The target is a tetratricopeptide repeat protein from Streptomyces.

Target sequence: MSFAVSPGCALALDPGHASAYASRGVAHHRLGHRDRALADLDRALELNPSYAWARERRDAVVRDRDG

Starting nanobody, numbered sequentially rather than by an antibody scheme: QVQLQESGGGLVQAGGSLRLSCAASGSISSDAVPTWYRQAPGKQREWVATMLSPSEIKYASSVEGRFTLSRDNAKNTVYLQMNSLKPEDTAVYYCNLLDGGGEYWGQGTQVTVSS

Predicted structure:
């Protein structure tokens, strides 16, 4: 199943997985694994588009790309 | 809210072993990402180990092969087994937990390795 958003499918795809991806994405960022961090944070936001914490963390990874 | 408490620090001779524990006071997700950091006097905090997943654990090169990070989900506790300790491992060790929108820190436990 593609990750096309629908209300039932997003919730059925496990909001807990969104949390796991977000936490791992932040950990990857701290370890300098920039591409993996973005990939995990993108997956978190795909599973839960309203996940403010994950979006803030993803924005931080993007800002950190040149530093 | 989750509170983290480190224990198991102390004084040990070089070559010795210690096991640090980080107990959580509330429920934590099995998906949480635990990390250990350490800070020696006058130095910046140094990353030690992170459990990215049950099957993917990363260590700082300075501790790899000597330290082992593990967790016991039933006890809401994270462990750092430290073997072949060196005086350079002397530091306050801090437990950190990333859990889906929260970041939690313990207050630290002192490890002192004598030569």
């Amino acid at each position: 199943m593609s990750f096309a958003v629908s209300p039932g499918c997003a919730l059925a795809l496990d909001p807990g997985h969104a949390s796991a991806y977000a936490s791992r994405g932040v950990a990857h960022h701290r370890l300098g694994h920039r591409d993996r961090a973005l990939a995990d944070l993108d997956r978190a936001l795909e599973l839960n588009p309203s996940y403010a914490w994950a979006r803030e963390r993803r924005d931080a990874v993007v800002r950190d790309r040149d530093g | 809210q989750v509170q983290l408490q480190e224990s198991g620090g102390g004084l040990v001779q070089a070559g010795g072993s210690l096991r640090l524990s980080c107990a959580a006071s509330g429920s934590i997700s099995s998906d949480a990402v635990p990390t250990w950091y350490r800070q020696a006097p006058g130095k910046q905090r140094e990353w030690v180990a992170t459990m990215l997943s049950p099957s993917e654990i990363k260590y700082a090169s300075s501790v790899e092969g000597r330290f082992t990070l593990s967790r016991d989900n039933a006890k809401n506790t994270v462990y750092l087994q430290m073997n072949s300790l060196k005086p350079e491992d002397t530091a306050v060790y801090y437990c950190n937990l990333l859990d889906g929108g929260g970041e939690y820190w313990g207050q630290g436990t002192q490890v002192t390795v004598s030569s």

All structures and effects on binding described here are computed predictions, not laboratory measurements.

## Design 1

Which direction does predicted binding move with L52W and G101W in the nanobody?

Sharply downward. In the starting design, binder L52 in CDR2 rests against target A27, H28 and L31, while G101 in CDR3 grazes target Y51 and W53. The variant cannot be placed reliably on the target. Crowding is plausible, but neither tryptophan can be blamed individually.

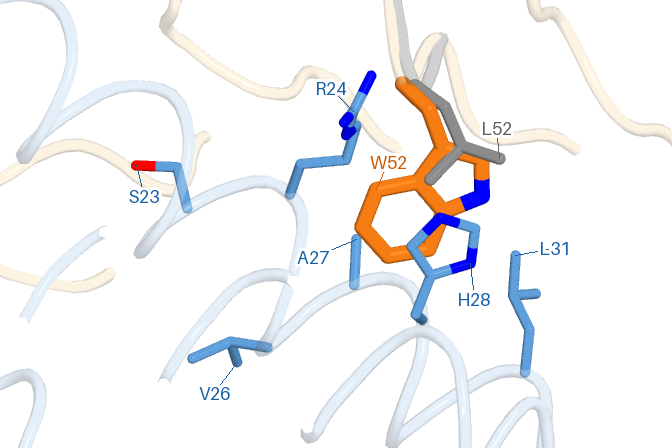
L52W overlaid on the earlier pose, with the old side chain gray, the new one orange, and target S23, R24, V26, A27, H28 and L31 blue. Dashes in these pictures mark polar contacts in a single prediction; a bond that most other predictions lack is treated as absent in the text.

## Design 2

Is L52T something I'd regret ordering?

Probably; predicted binding gets far worse, and no dependable pose emerges. Threonine is shorter and more polar than leucine, so it may cover target A27, H28 and L31 poorly.

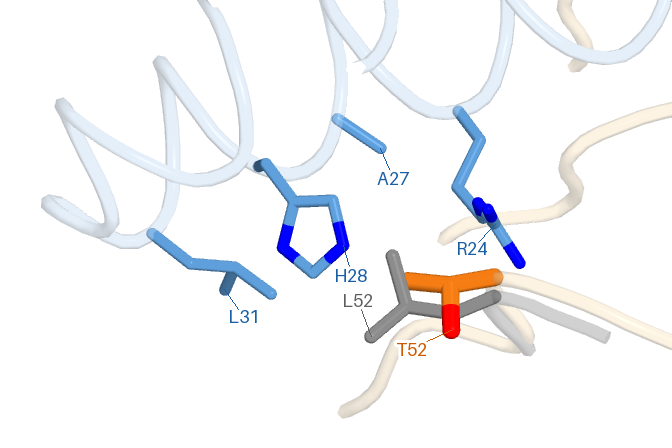
L52T overlaid on the earlier pose, beside target R24, A27, H28 and L31.

## Design 3

Suppose someone swaps in L98P. Would that be an upgrade?

No, a large predicted downgrade. Binder L98 in CDR3 lies against target V26 and A27, whereas the variant has no trustworthy placement. Proline may both remove hydrophobic contact and distort the loop.

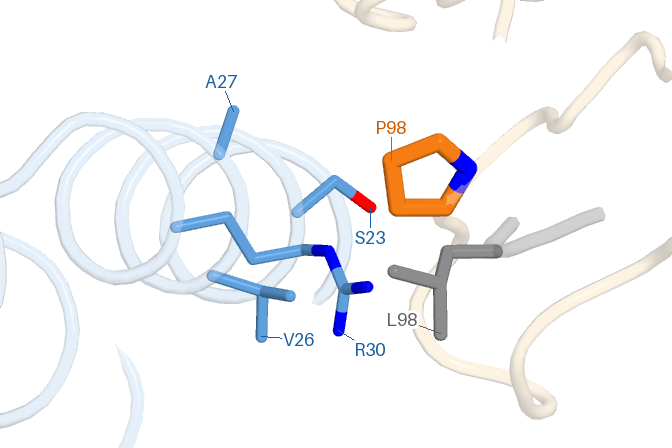
L98P beside target S23, V26, A27 and R30.

## Design 4

In short, what is the expected effect of L52Y with L98S?

They are expected to diminish binding greatly. Both leucines around target A27 are lost, one to a bulky ring and one to a small polar group. With the pose uncertain, their effects cannot be separated.

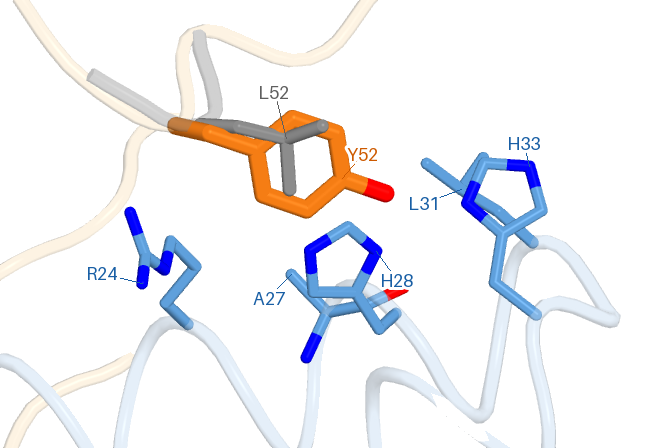
L52Y overlaid on the earlier pose, beside target R24, A27, H28, L31 and H33.

## Design 5

Which way does predicted binding move with L52V?

Downward, again without a reliable pose. Valine is hydrophobic but shorter, which suggests that leucine's reach and shape matter against target A27, H28 and L31. The starting design remains the running best.

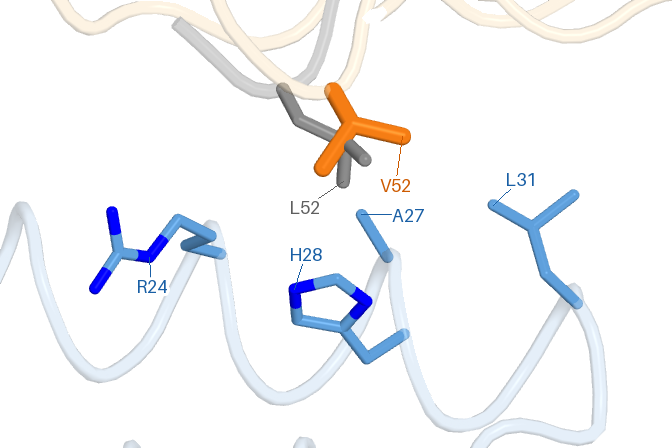
L52V beside target R24, A27, H28 and L31.

## Design 6

Would I regret ordering D31W with V33I?

No, predicted binding improves, and this CDR1 pair enters the running best. Binder W31 lies against target A20, as aspartate does before it. Binder I33 keeps valine's contact with target S23 and also reaches R24. Added nonpolar surface may help, though either replacement could be responsible.

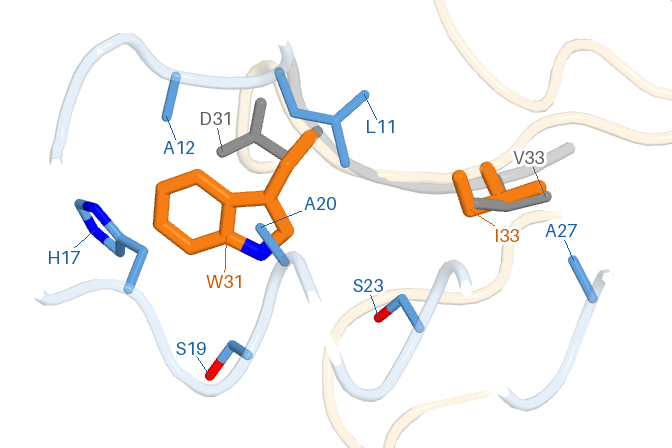
D31W and V33I with nearby target residues, including S19, A20 and S23.

## Design 7

Suppose K58E goes in next. Is that an upgrade?

Yes, a predicted upgrade, and it is carried forward. In CDR2, lysine's contact with target L31 gives way to a salt bridge between glutamate and target R36, while binder T50 now meets target L31. A negative charge probably suits the nearby arginine better than a positive one.

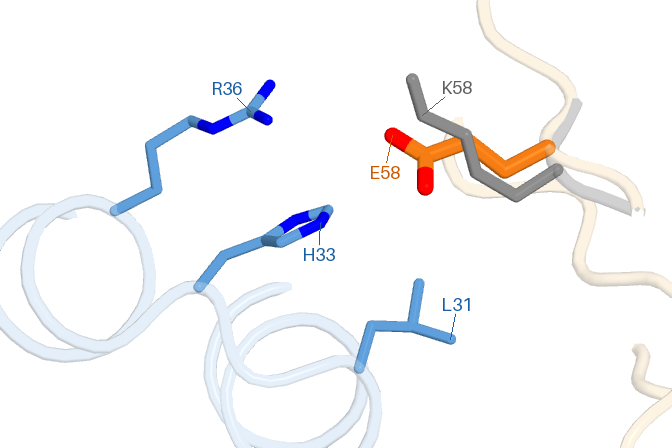
K58E beside target L31, H33 and R36.

## Design 8

Briefly, what should be expected from D99N with G100Q?

They are expected to diminish binding. In CDR3, position 99 only brushes target S23 either way. The backbone hydrogen bonds from binder G100 to target S23 and Y51 disappear, which may outweigh a new one from binder G101 to target W53. Binder W31 also trades target G16 for H17.

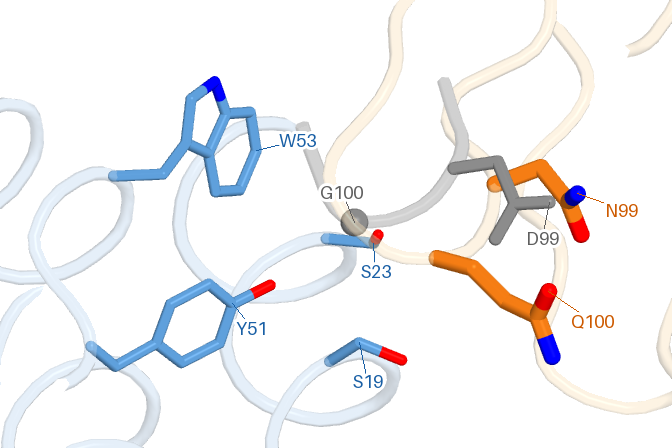
G100Q and D99N beside target S19, S23, Y51 and W53.

## Design 9

Where does predicted binding go with L52Q and L98S?

Steeply downward, with no convincing pose. In the running best, binder L52 touches target R24, A27, H28 and L31, and binder L98 touches target V26 and A27. Polar side chains presumably substitute poorly on this largely nonpolar patch.

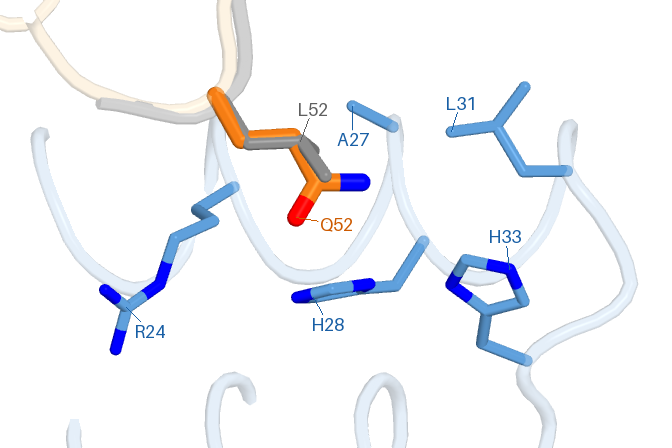
L52Q overlaid on the earlier pose, beside target R24, A27, H28, L31 and H33.

## Design 10

Is S55D an order I'd regret?

Not really; predicted binding is about the same. Neither residue makes lasting contact with the target from this CDR2 position. The running best keeps S55.

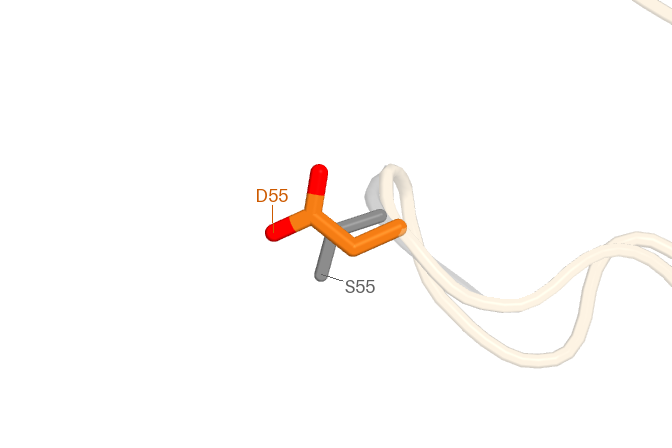
S55D, with no target residue close enough to draw.

## Design 11

Suppose someone introduces D99R and G102D. Would that be an upgrade?

Yes, a predicted upgrade, and both CDR3 replacements join the running best. The contacts do not explain it: position 99 still only skims target S23, position 102 makes no consistent contact before or after, and binder W31 loses touch with target G16.

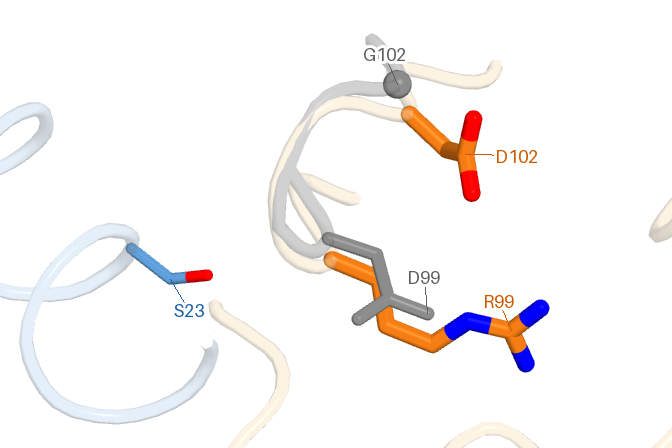
D99R and G102D with target S23.

## Design 12

What is the expected effect of W31Q with E58M?

They are expected to weaken binding greatly. Binder W31 lies against target S19 and A20, while Q31 touches target G16 and A20 and hydrogen-bonds to the G16 backbone. Binder E58, by now modelled against target L31 and hydrogen-bonded to H33, becomes a methionine that keeps only the L31 contact. Losing the ring, the charge or both may outweigh the gains, which include a backbone hydrogen bond from binder G100 to target Y51.

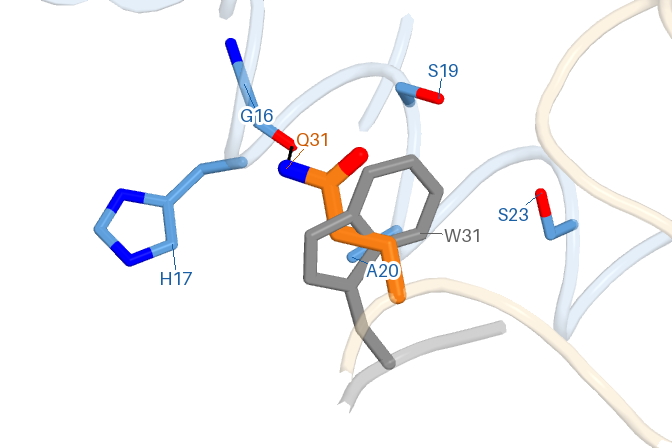
W31Q beside target G16, H17, S19, A20 and S23.

## Design 13

Which direction does predicted binding take with L98W?

Far downward. In the running best, binder L98 nestles against target S23, V26 and W53. Tryptophan keeps V26 and W53 but exchanges S23 for target R30, which also gains a hydrogen bond from binder Y37. The large ring may fit awkwardly despite these contacts.

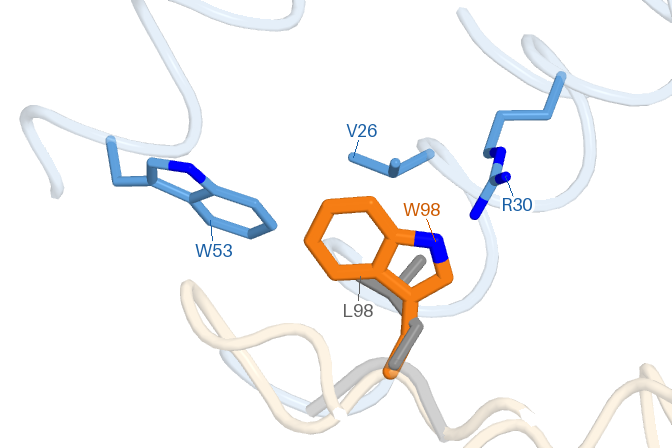
L98W beside target V26, R30 and W53, with the old binder overlaid on the new pose.

## Design 14

Might I regret ordering L98F?

Probably; predicted binding is much worse. Phenylalanine touches target S23, V26 and W53 just as leucine does, so the contacts offer no explanation. The site may prefer leucine's branched shape to a flat ring.

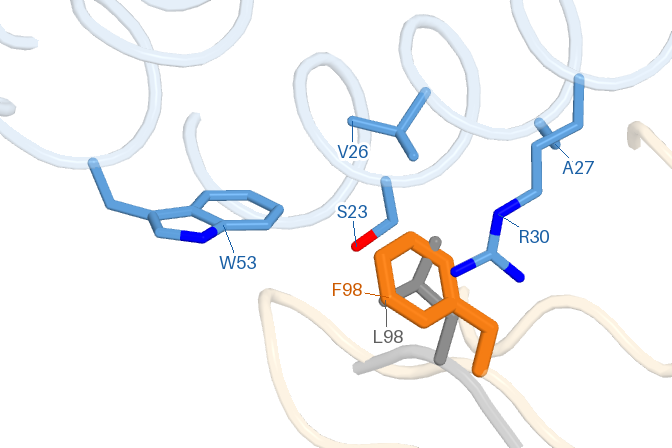
L98F beside target S23, V26, A27, R30 and W53.

## Design 15

Would swapping in G100M be an upgrade?

No, a major predicted downgrade. Glycine's backbone hydrogen bond to target S23 is lost, and methionine only grazes target S19, S23 and Y51. Binder W31 loses target S19, binder E58 loses target L31, and binder L98 trades target S23 for A27. A side chain here seems to unsettle the wider interface.

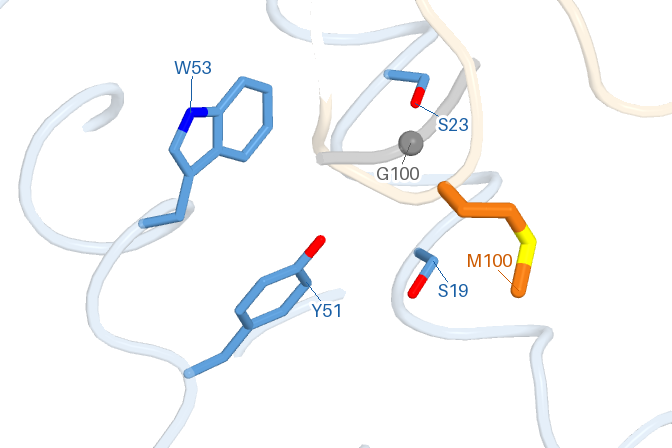
G100M beside target S19, S23, Y51 and W53.

## Design 16

What should W31L with E58K do?

They are expected to diminish binding severely. The binder's new leucine keeps tryptophan's contact with target A20 but not S19. Lysine still touches target L31, but loses the hydrogen bond to H33 and puts positive charge near R36. Reduced coverage and repulsion could each contribute.

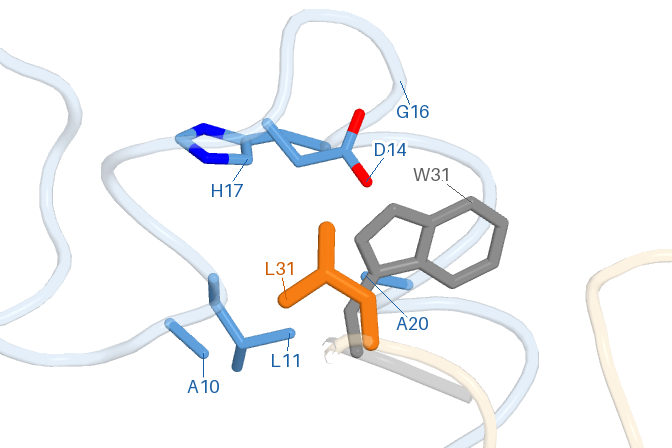
W31L near target residues including G16, H17 and A20, with the old binder overlaid on the new pose.

## Design 17

Which way does predicted binding move with G100T and G101K?

Downward. Binder T100 keeps the backbone hydrogen bond to target S23 and adds contact with S19 and W53. Binder K101 also leans on target W53, which glycine only brushes. Meanwhile, binder L98 loses target S23 and W53, so the new side chains may displace a more useful contact.

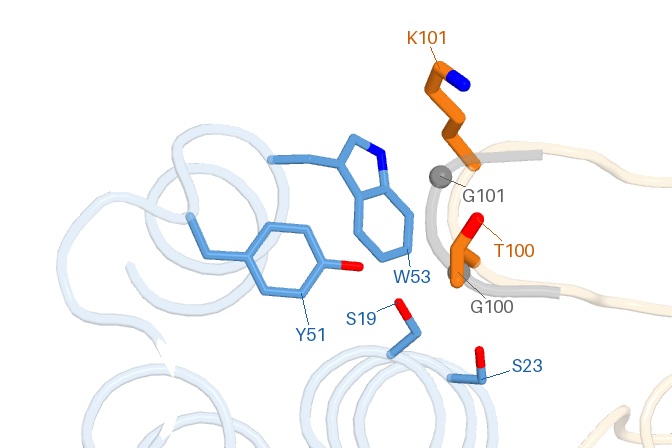
G100T and G101K beside target S19, S23, Y51 and W53.

## What the predictions favor

Design 11 is the best overall, carrying D31W, V33I, K58E, D99R and G102D. Its predicted binding is far better than the starting design's, and its interface is modelled with moderate confidence.

Final sequence: QVQLQESGGGLVQAGGSLRLSCAASGSISSWAIPTWYRQAPGKQREWVATMLSPSEIEYASSVEGRFTLSRDNAKNTVYLQMNSLKPEDTAVYYCNLLRGGDEYWGQGTQVTVSS

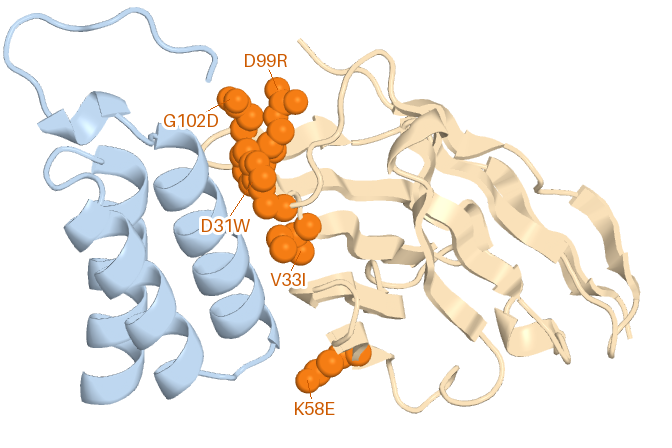
The final complex, with the target pale blue, the binder pale orange and side chains that differ from the start as orange spheres.

The predictions favor leucine at binder position 52, against target A27, H28 and L31, and at 98, against target S23, V26 and W53. They also favor glycine at 100, whose backbone hydrogen-bonds to target S23. Every design that alters any of these three fares worse.

Acidic binder residues appear to suit the target's basic side chains: E56 pairs with target R36, E103 pairs with target R30, and E58 hydrogen-bonds to target H33. Binder W47, T50 and E58 also help cover target L31.

In CDR1, the favored pair is aromatic W31, over target S19 and A20, and hydrophobic I33, against target S23 and R24. Binder R99 and D102 are likewise supported only as a pair, with no clear role at the interface.

The predictions argue against rings, shorter side chains or polar groups in place of the two leucines, added bulk at binder position 100, and positive charge at 58.